Designing a nanobody against a PadR domain

How can one protein surface suit both oily and charged neighbors? On the N-terminal domain of this PadR transcription regulator from Alphaproteobacteria, a helical patch places methionine, proline and tyrosine beside arginine, aspartate and glutamate. A binder has to cover the nonpolar groups without stranding the charges away from water or a partner.

The target sequence: MKRNRPLSSQAQDLLAILASAPNDWCYGYELMKATGIKSGTLYPVLMRLDERGLLESKWTPPDVEGKPPRHAYRLTDAGLKAAREVKASSPTLTSFKEQTA

The starting nanobody: QVQLQESGGGLVQAGGSLRLSCAASGSSISDYYAGWYRQAPGKQREFVAISGNGKTMYAGSVKGRFTISRDNAKNTVYLQMNSLEPEDTAVYYCNVADDENEYWGQGTQVTVSA

This is the structural model for those sequences.
């Protein structure tokens, strides 16, 4: 509901992971694996990022026919800006650089 | 402190419906994200639905069939489950969470027979 600024460590981790591949759409289970965040914490944080305009989501068709569609997540332009500001103040995030090539 | 109690599970035939309830006590849940998760035998707990600040998200496997809602006057979260399939068989858990806290119920069994 509120624009409140302590940014939790879980939210920072999510921003960093999503910003490391900004053109790719990520799924919840991949985010849990990459961050160690459990689903009961992950989805509330995703909702908070979405309501702040930092995150966008869409339904994607599955790679395998007959499976249900997947809910995918990506940062908005505002989310990318926020992620850069977190990264600039948090050098421990350097290990997430450049996994897409 | 929030304590959660799920109810409304049971045995139902494929194509049927159930309504799960999650009664909260101790504190109001109006400022929490509320969600439903499920765990089938031999599988990891998986996300089903979440609600907060006028928005909802659903797992793809339940989209269009399940509806999360809440009644703040009763401090209760609901999951309406329609068009149930055998693959929906699981223990369903209610969860409420904010940035610092999360609380879980004990779970209620849903069994969908062919």
């Amino acid at each position: 509901m509120k624009r409140n600024r302590p940014l939790s460590s879980q939210a920072q981790d999510l921003l960093a992971i999503l910003a490391s591949a900004p053109n790719d759409w990520c799924y919840g289970y991949e985010l849990m694996k990459a961050t160690g965040i459990k689903s009961g914490t992950l989805y509330p944080v995703l909702m908070r990022l979405d309501e702040r305009g930092l995150l966008e989501s869409k339904w994607t068709p599955p790679d395998v026919e007959g499976k249900p569609p997947r809910h995918a997540y990506r940062l908005t332009d505002a989310g990318l800006k926020a992620a850069r500001e977190v990264k600039a103040s948090s050098p421990t995030l350097t290990s997430f650089k450049e996994q897409t090539a | 402190q929030v304590q959660l109690q799920e109810s409304g599970g049971g045995l139902v035939q494929a194509g049927g419906s159930l309504r799960l309830s999650c009664a909260a006590s101790g504190s109001s849940i109006s400022d929490y994200y509320a969600g439903w998760y499920r765990q089938a035998p031999g599988k990891q707990r998986e996300f089903v639905a979440i609600s907060g600040n006028g928005k909802t998200m659903y797992a793809g496997s339940v989209k269009g069939r399940f509806t999360i809602s809440r009644d703040n006057a009763k401090n209760t979260v609901y999951l309406q489950m329609n068009s149930l399939e055998p693959e929906d068989t699981a223990v369903y858990y209610c969860n409420v969470a904010d940035d610092e806290n999360e609380y879980w119920g004990q779970g209620t069994q849903v069994t969908v027979s062919a």

All structures and binding outcomes here are computed predictions, and none comes from an assay. Residues are numbered sequentially along each chain, not by an antibody scheme. Every change is made in the binder, and each mutant is compared with the parent sequence, meaning the best design up to that point.

1. The binder's Y33, in CDR1, rests against target P44, M47 and R48 and hydrogen-bonds to target E51. Its Y58, in CDR2, only grazes target W59 and H71. Would you expect Y33W with Y58M to help it engage the target? No, the pair should hinder engagement severely. The mutant has no dependable modelled placement. Tryptophan may fit poorly where tyrosine reached the glutamate, but either change could be responsible.

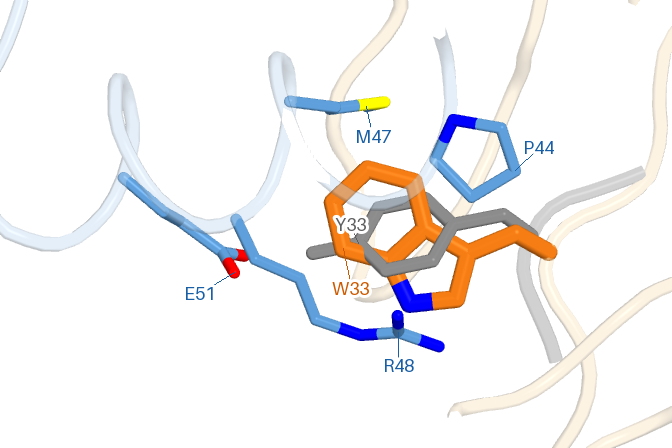
Y33W beside target P44, M47, R48 and E51, with the old side chain gray, the new one orange and target residues blue. Throughout, dashed lines are the polar contacts of just the one model drawn; the text counts only contacts that most of the models share.

2. In CDR3, the binder's D99 lies against target R48 and forms a salt bridge with it. What is the net effect of D99Y? A large net loss in binding is predicted, and the binder's position becomes uncertain. Tyrosine can stack on arginine but cannot balance its charge, which probably matters here.

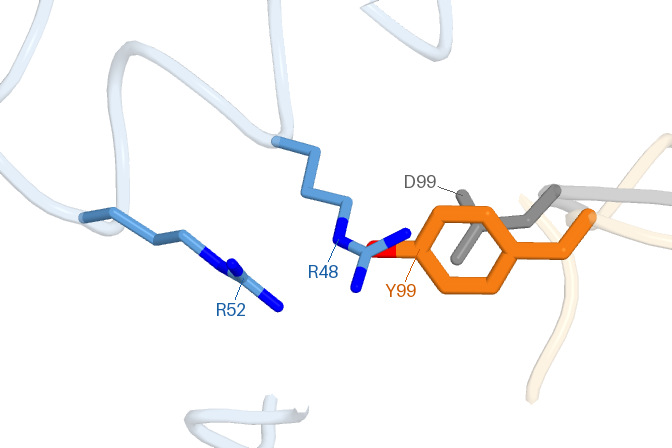
D99Y, laid onto the earlier design's pose, near target R48 and R52.

3. Y33F keeps the binder's ring beside target P44, M47 and R48 in principle, while removing the hydroxyl that bonds to E51. What is its impact on binding strength? Predicted strength decreases, and no convincing complex emerges. Since only the hydroxyl differs, that hydrogen bond is likely to be important.

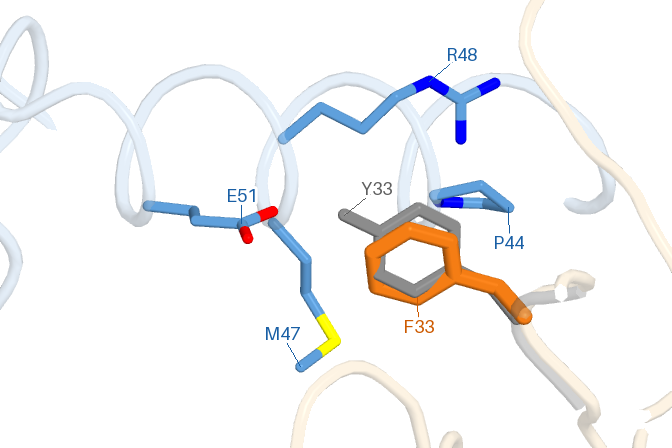
Y33F with target P44, M47, R48 and E51.

4. The binder's G52, in CDR2, makes only slight contact with target M47. Which binds more tightly, the G52F mutant or the parent sequence? The parent, by a wide predicted margin. The mutant cannot be placed with confidence. There may be no room for a ring, or the loop may need a backbone shape that glycine adopts most easily.

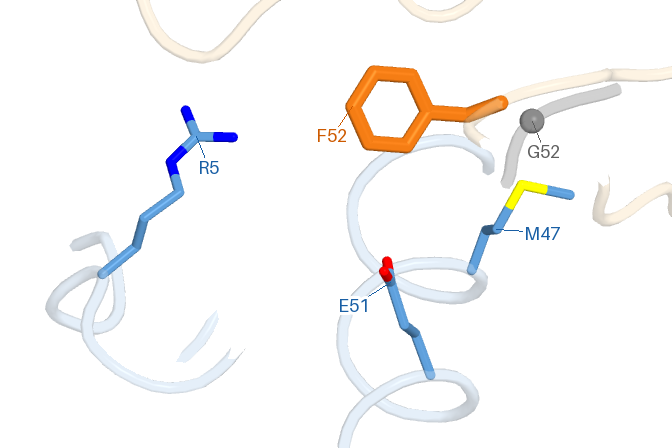
G52F near target R5, M47 and E51.

5. The binder's Y58 brushes target W59 and H71, and its N95, at the base of CDR3, brushes target G40. Is it true that Y58L with N95S would leave binding unaffected? No, predicted binding rises greatly, and this mutant becomes the parent sequence. L58 keeps the same faint contacts, while S95 has no lasting contact with the target. The contacts do not explain the gain.

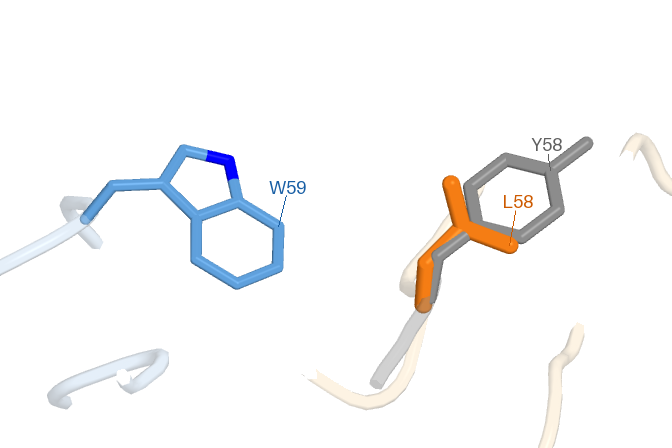
Y58L beside target W59.

6. L58Y replaces the binder's leucine at the edge of target W59 and H71 with the original tyrosine, retaining S95. Would you expect this to help? No, predicted engagement seems unaffected, and L58 stays. Tyrosine skims the same residues. This isolates N95S as the likely source of the earlier gain, perhaps because a smaller side chain lets the surfaces settle together.

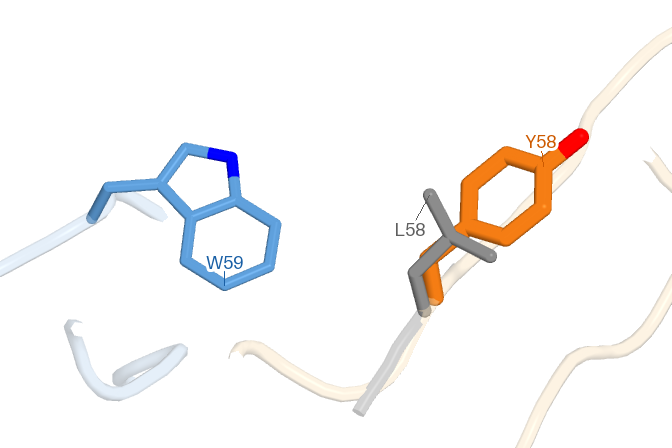
L58Y beside target W59.

7. The binder's K55, in CDR2, forms a salt bridge with target D50, while its D98, in CDR3, just reaches target K2. What is the net effect of K55Y with D98Q? The prediction is a large net loss, with no trustworthy arrangement of the two proteins. Losing the salt bridge is a plausible cause, although both changes remove a charge and their effects cannot be separated.

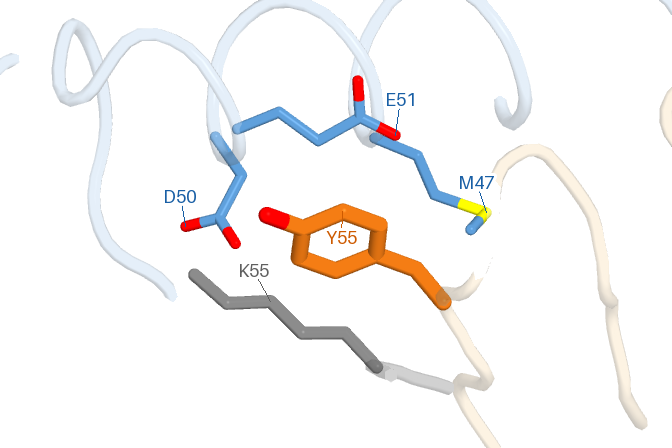
K55Y near target M47, D50 and E51.

8. The binder's G52 sits lightly against target M47, and its D99 now touches target R5 as well as pairing with R48. What is the impact of G52L with D99E? Predicted binding strength decreases sharply, and the binding geometry is unresolved. Glutamate preserves the charge but lengthens the reach, so it might misalign the salt bridge. Leucine could also be enough to explain the loss, given the result with G52F.

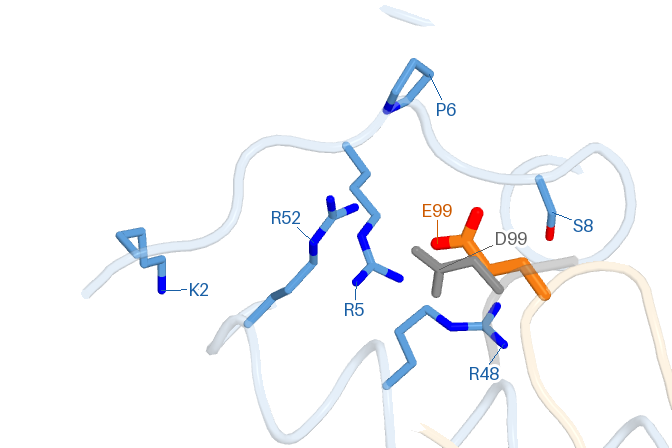
D99E among target R5, P6, R48 and R52.

9. In CDR2, the binder's T56 has a glancing contact with target M47. Which binds more tightly, the T56W mutant or the parent sequence? The mutant is predicted to, and it becomes the new parent. Tryptophan still only grazes M47, so there is no obvious new contact to credit. It might instead help support the shape of the loop.

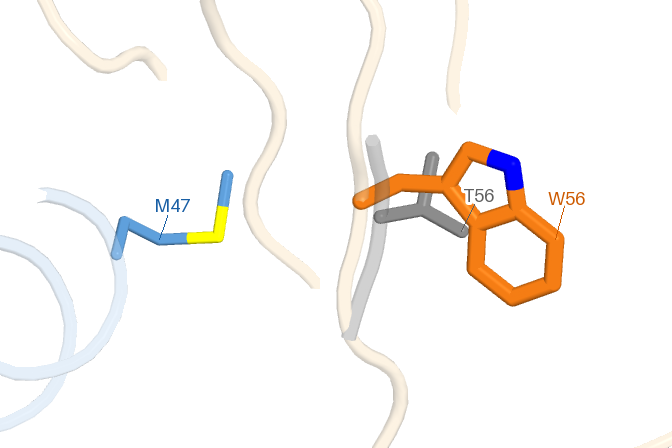
T56W near target M47.

10. The binder's S51, in CDR2, is at the fringe of target M47, and its D99 pairs with target R48. Is it true that S51L with D99W would leave binding unaffected? No, binding is expected to drop. L51 remains peripheral, W99 spreads across target R5, R48 and R52, and the binder's N53 bonds to target E51 through its backbone instead of its side chain. The broader packing may not repay the lost salt bridge, though this mutant cannot separate the changes.

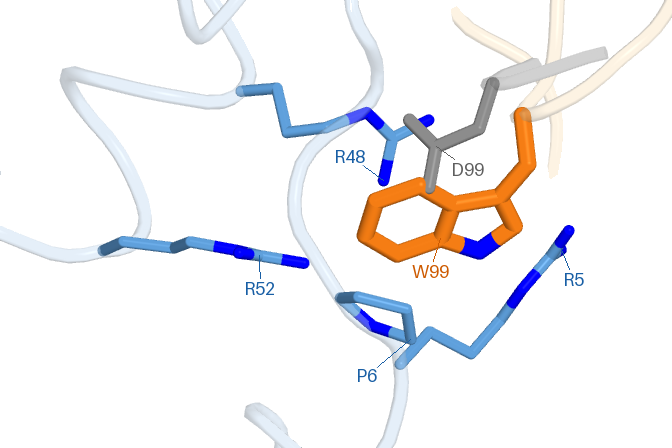
D99W among target R5, P6, R48 and R52.

11. The binder's M57, in CDR2, nestles among target L46, M47, H71 and Y73. Would you expect M57A to help engagement? No, it should hinder it badly, and the model finds no reliable way to seat the binder. A lone methyl group probably leaves this largely nonpolar hollow unfilled.

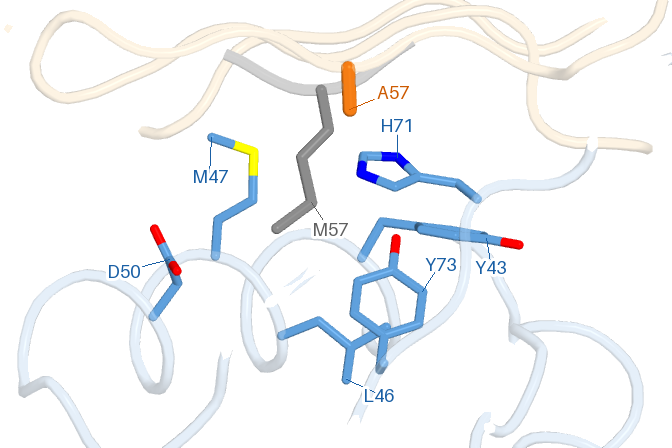
M57A with target L46, M47, H71 and Y73.

12. D99N swaps the binder's acid, which pairs with target R48, for a neutral amide of similar size. What is the net effect? A net loss in predicted binding. N99 still lies against R48 and hydrogen-bonds to the backbone of target P6, but the salt bridge is gone, as is the packing of binder Y33 on target P44. With the shape so nearly preserved, charge is the likeliest explanation.

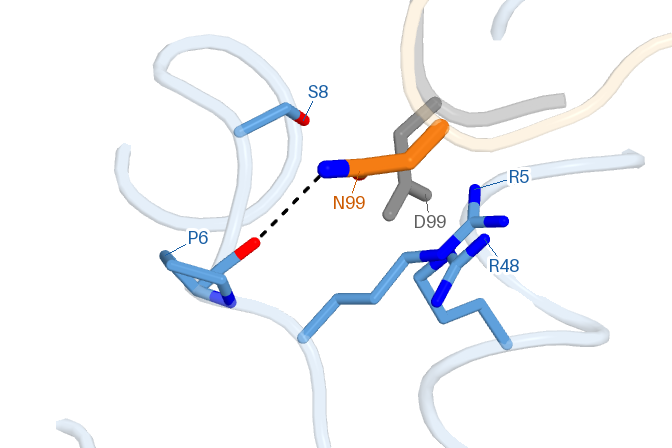
D99N near target R5, P6, S8 and R48.

13. The binder's E102, in CDR3, hydrogen-bonds to target T41. What is the impact of E102Q? Predicted binding strength is essentially unaffected, so the parent is kept. Q102 bonds to the backbone of target G40 instead, and binder Y33 loses its packing on target P44. This acid had no salt bridge to lose, which may be why an amide can stand in.

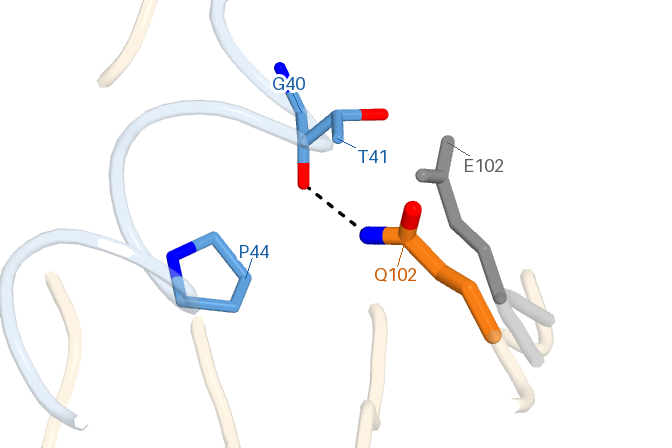
E102Q with target G40, T41 and P44.

14. The binder's S30, in CDR1, makes no sustained contact with the target. Which binds more tightly, the S30R mutant or the parent sequence? Neither, as they look equivalent in the prediction, and S30 stays. Arginine finds no partner either and presumably remains in water. The hydrogen bond from binder N53 to target E51 disappears without apparent cost.

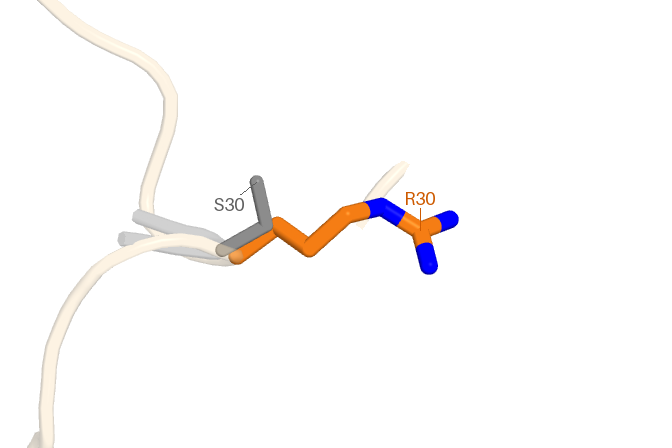
S30R, with no target residue close enough to be drawn.

15. M57F puts a ring in place of the binder's methionine among target L46, M47, H71 and Y73. Is it true that this would leave binding unaffected? Yes, predicted binding is about the same, and M57 is retained. F57 keeps those contacts and also reaches target D50, while binder N53 again loses its bond to target E51. Taken with M57A, this suggests that the hollow needs nonpolar bulk but accepts different shapes.

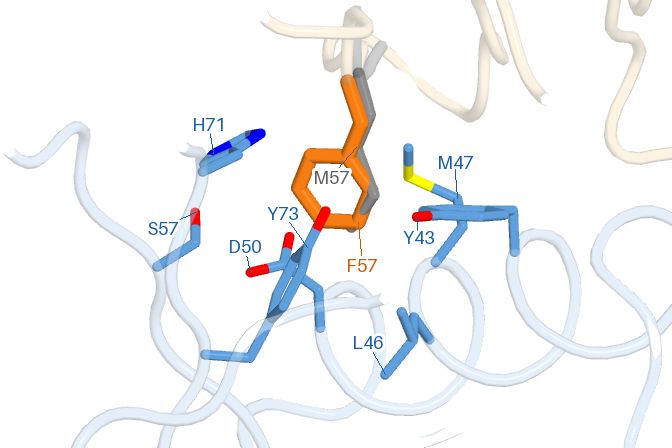
M57F among target L46, M47, D50, H71 and Y73.

16. The binder's W56 only skims target M47. Would you expect W56Y to help engagement? No, it seems unaffected in the model, and W56 remains. Tyrosine makes the same slight contact, so whatever tryptophan offers over threonine may be shared by another large aromatic side chain.

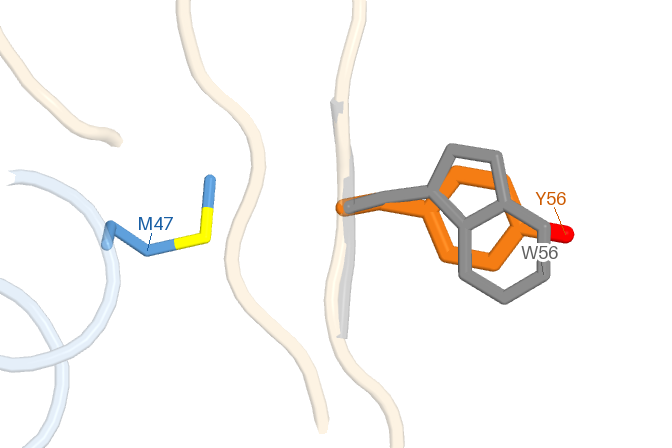
W56Y near target M47.

17. S51L alone alters a binder residue that hardly meets target M47. What is the net effect? None is predicted, and the parent is unchanged. Leucine stays at the margin, and the backbone of binder N53 gains a hydrogen bond to target E51. Since S51L is tolerated, D99W probably caused the loss when the two were combined.

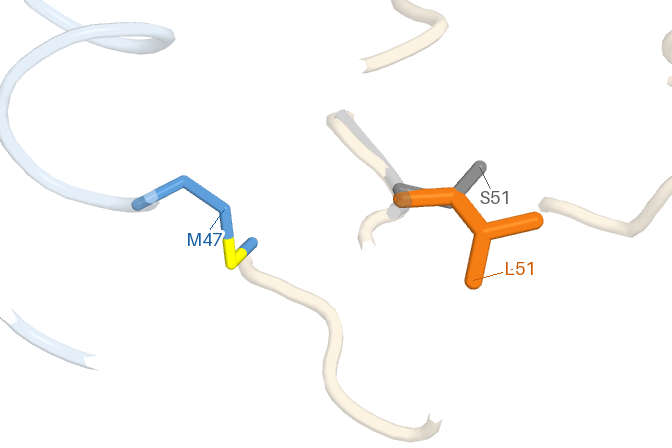
S51L near target M47.

18. The binder's I50, in CDR2, presses against target Y43, P44 and M47. What is the impact of I50L? Predicted binding strength decreases. Leucine touches the same residues and binder E102 gains contact with target G40, but binder M57 loses its packing against target H71 and Y73. Moving the branch point of the side chain may shift the fit enough to loosen that neighboring patch.

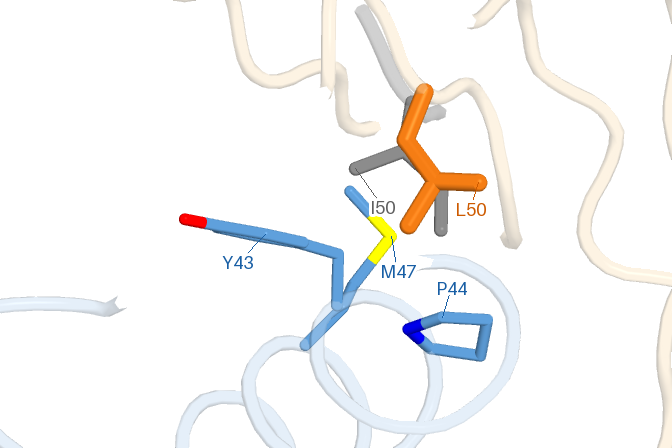
I50L with target Y43, P44 and M47.

The best design overall comes from the ninth mutant and carries T56W, Y58L and N95S. It is predicted to bind far better than the starting nanobody, although its modelled interface is only moderately certain.

Its sequence: QVQLQESGGGLVQAGGSLRLSCAASGSSISDYYAGWYRQAPGKQREFVAISGNGKWMLAGSVKGRFTISRDNAKNTVYLQMNSLEPEDTAVYYCSVADDENEYWGQGTQVTVSA

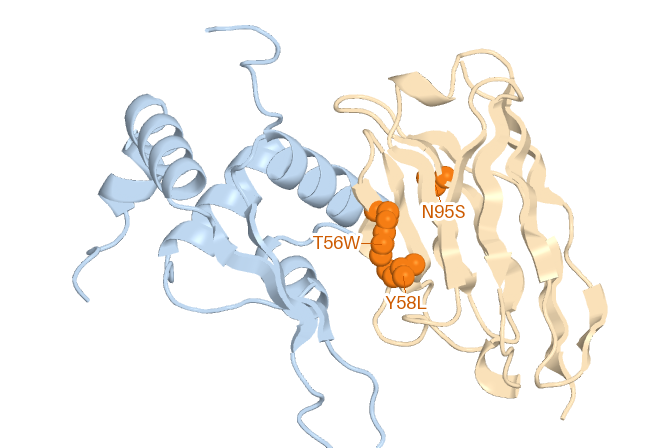
The whole final complex, with the target pale blue, the binder pale orange and side chains that differ from the start shown as orange spheres.

What, then, does this target want? The predictions favor a close-fitting nonpolar center: isoleucine at binder position 50 against target Y43, P44 and M47, and methionine or phenylalanine at 57 against target L46, M47, H71 and Y73. Around it, they favor tyrosine at binder position 33 to bond with target E51 and aspartate at 99 to pair with target R48. Lysine at binder position 55 opposite target D50 also looks worth keeping, though it was never changed alone. The binder's framework residues Y37, F47, S61, K63 and W104 add further contacts whose importance is untested.

The predicted gains come from binder positions with little direct contact, namely serine at 95 and a large aromatic residue at 56. Positions 30, 51, 58 and 102 tolerate the single changes tried. The predictions argue against removing the hydroxyl at 33 or the charge at 99, shrinking 57 to alanine, putting bulk in place of G52, and assuming that leucine can stand in for isoleucine at 50.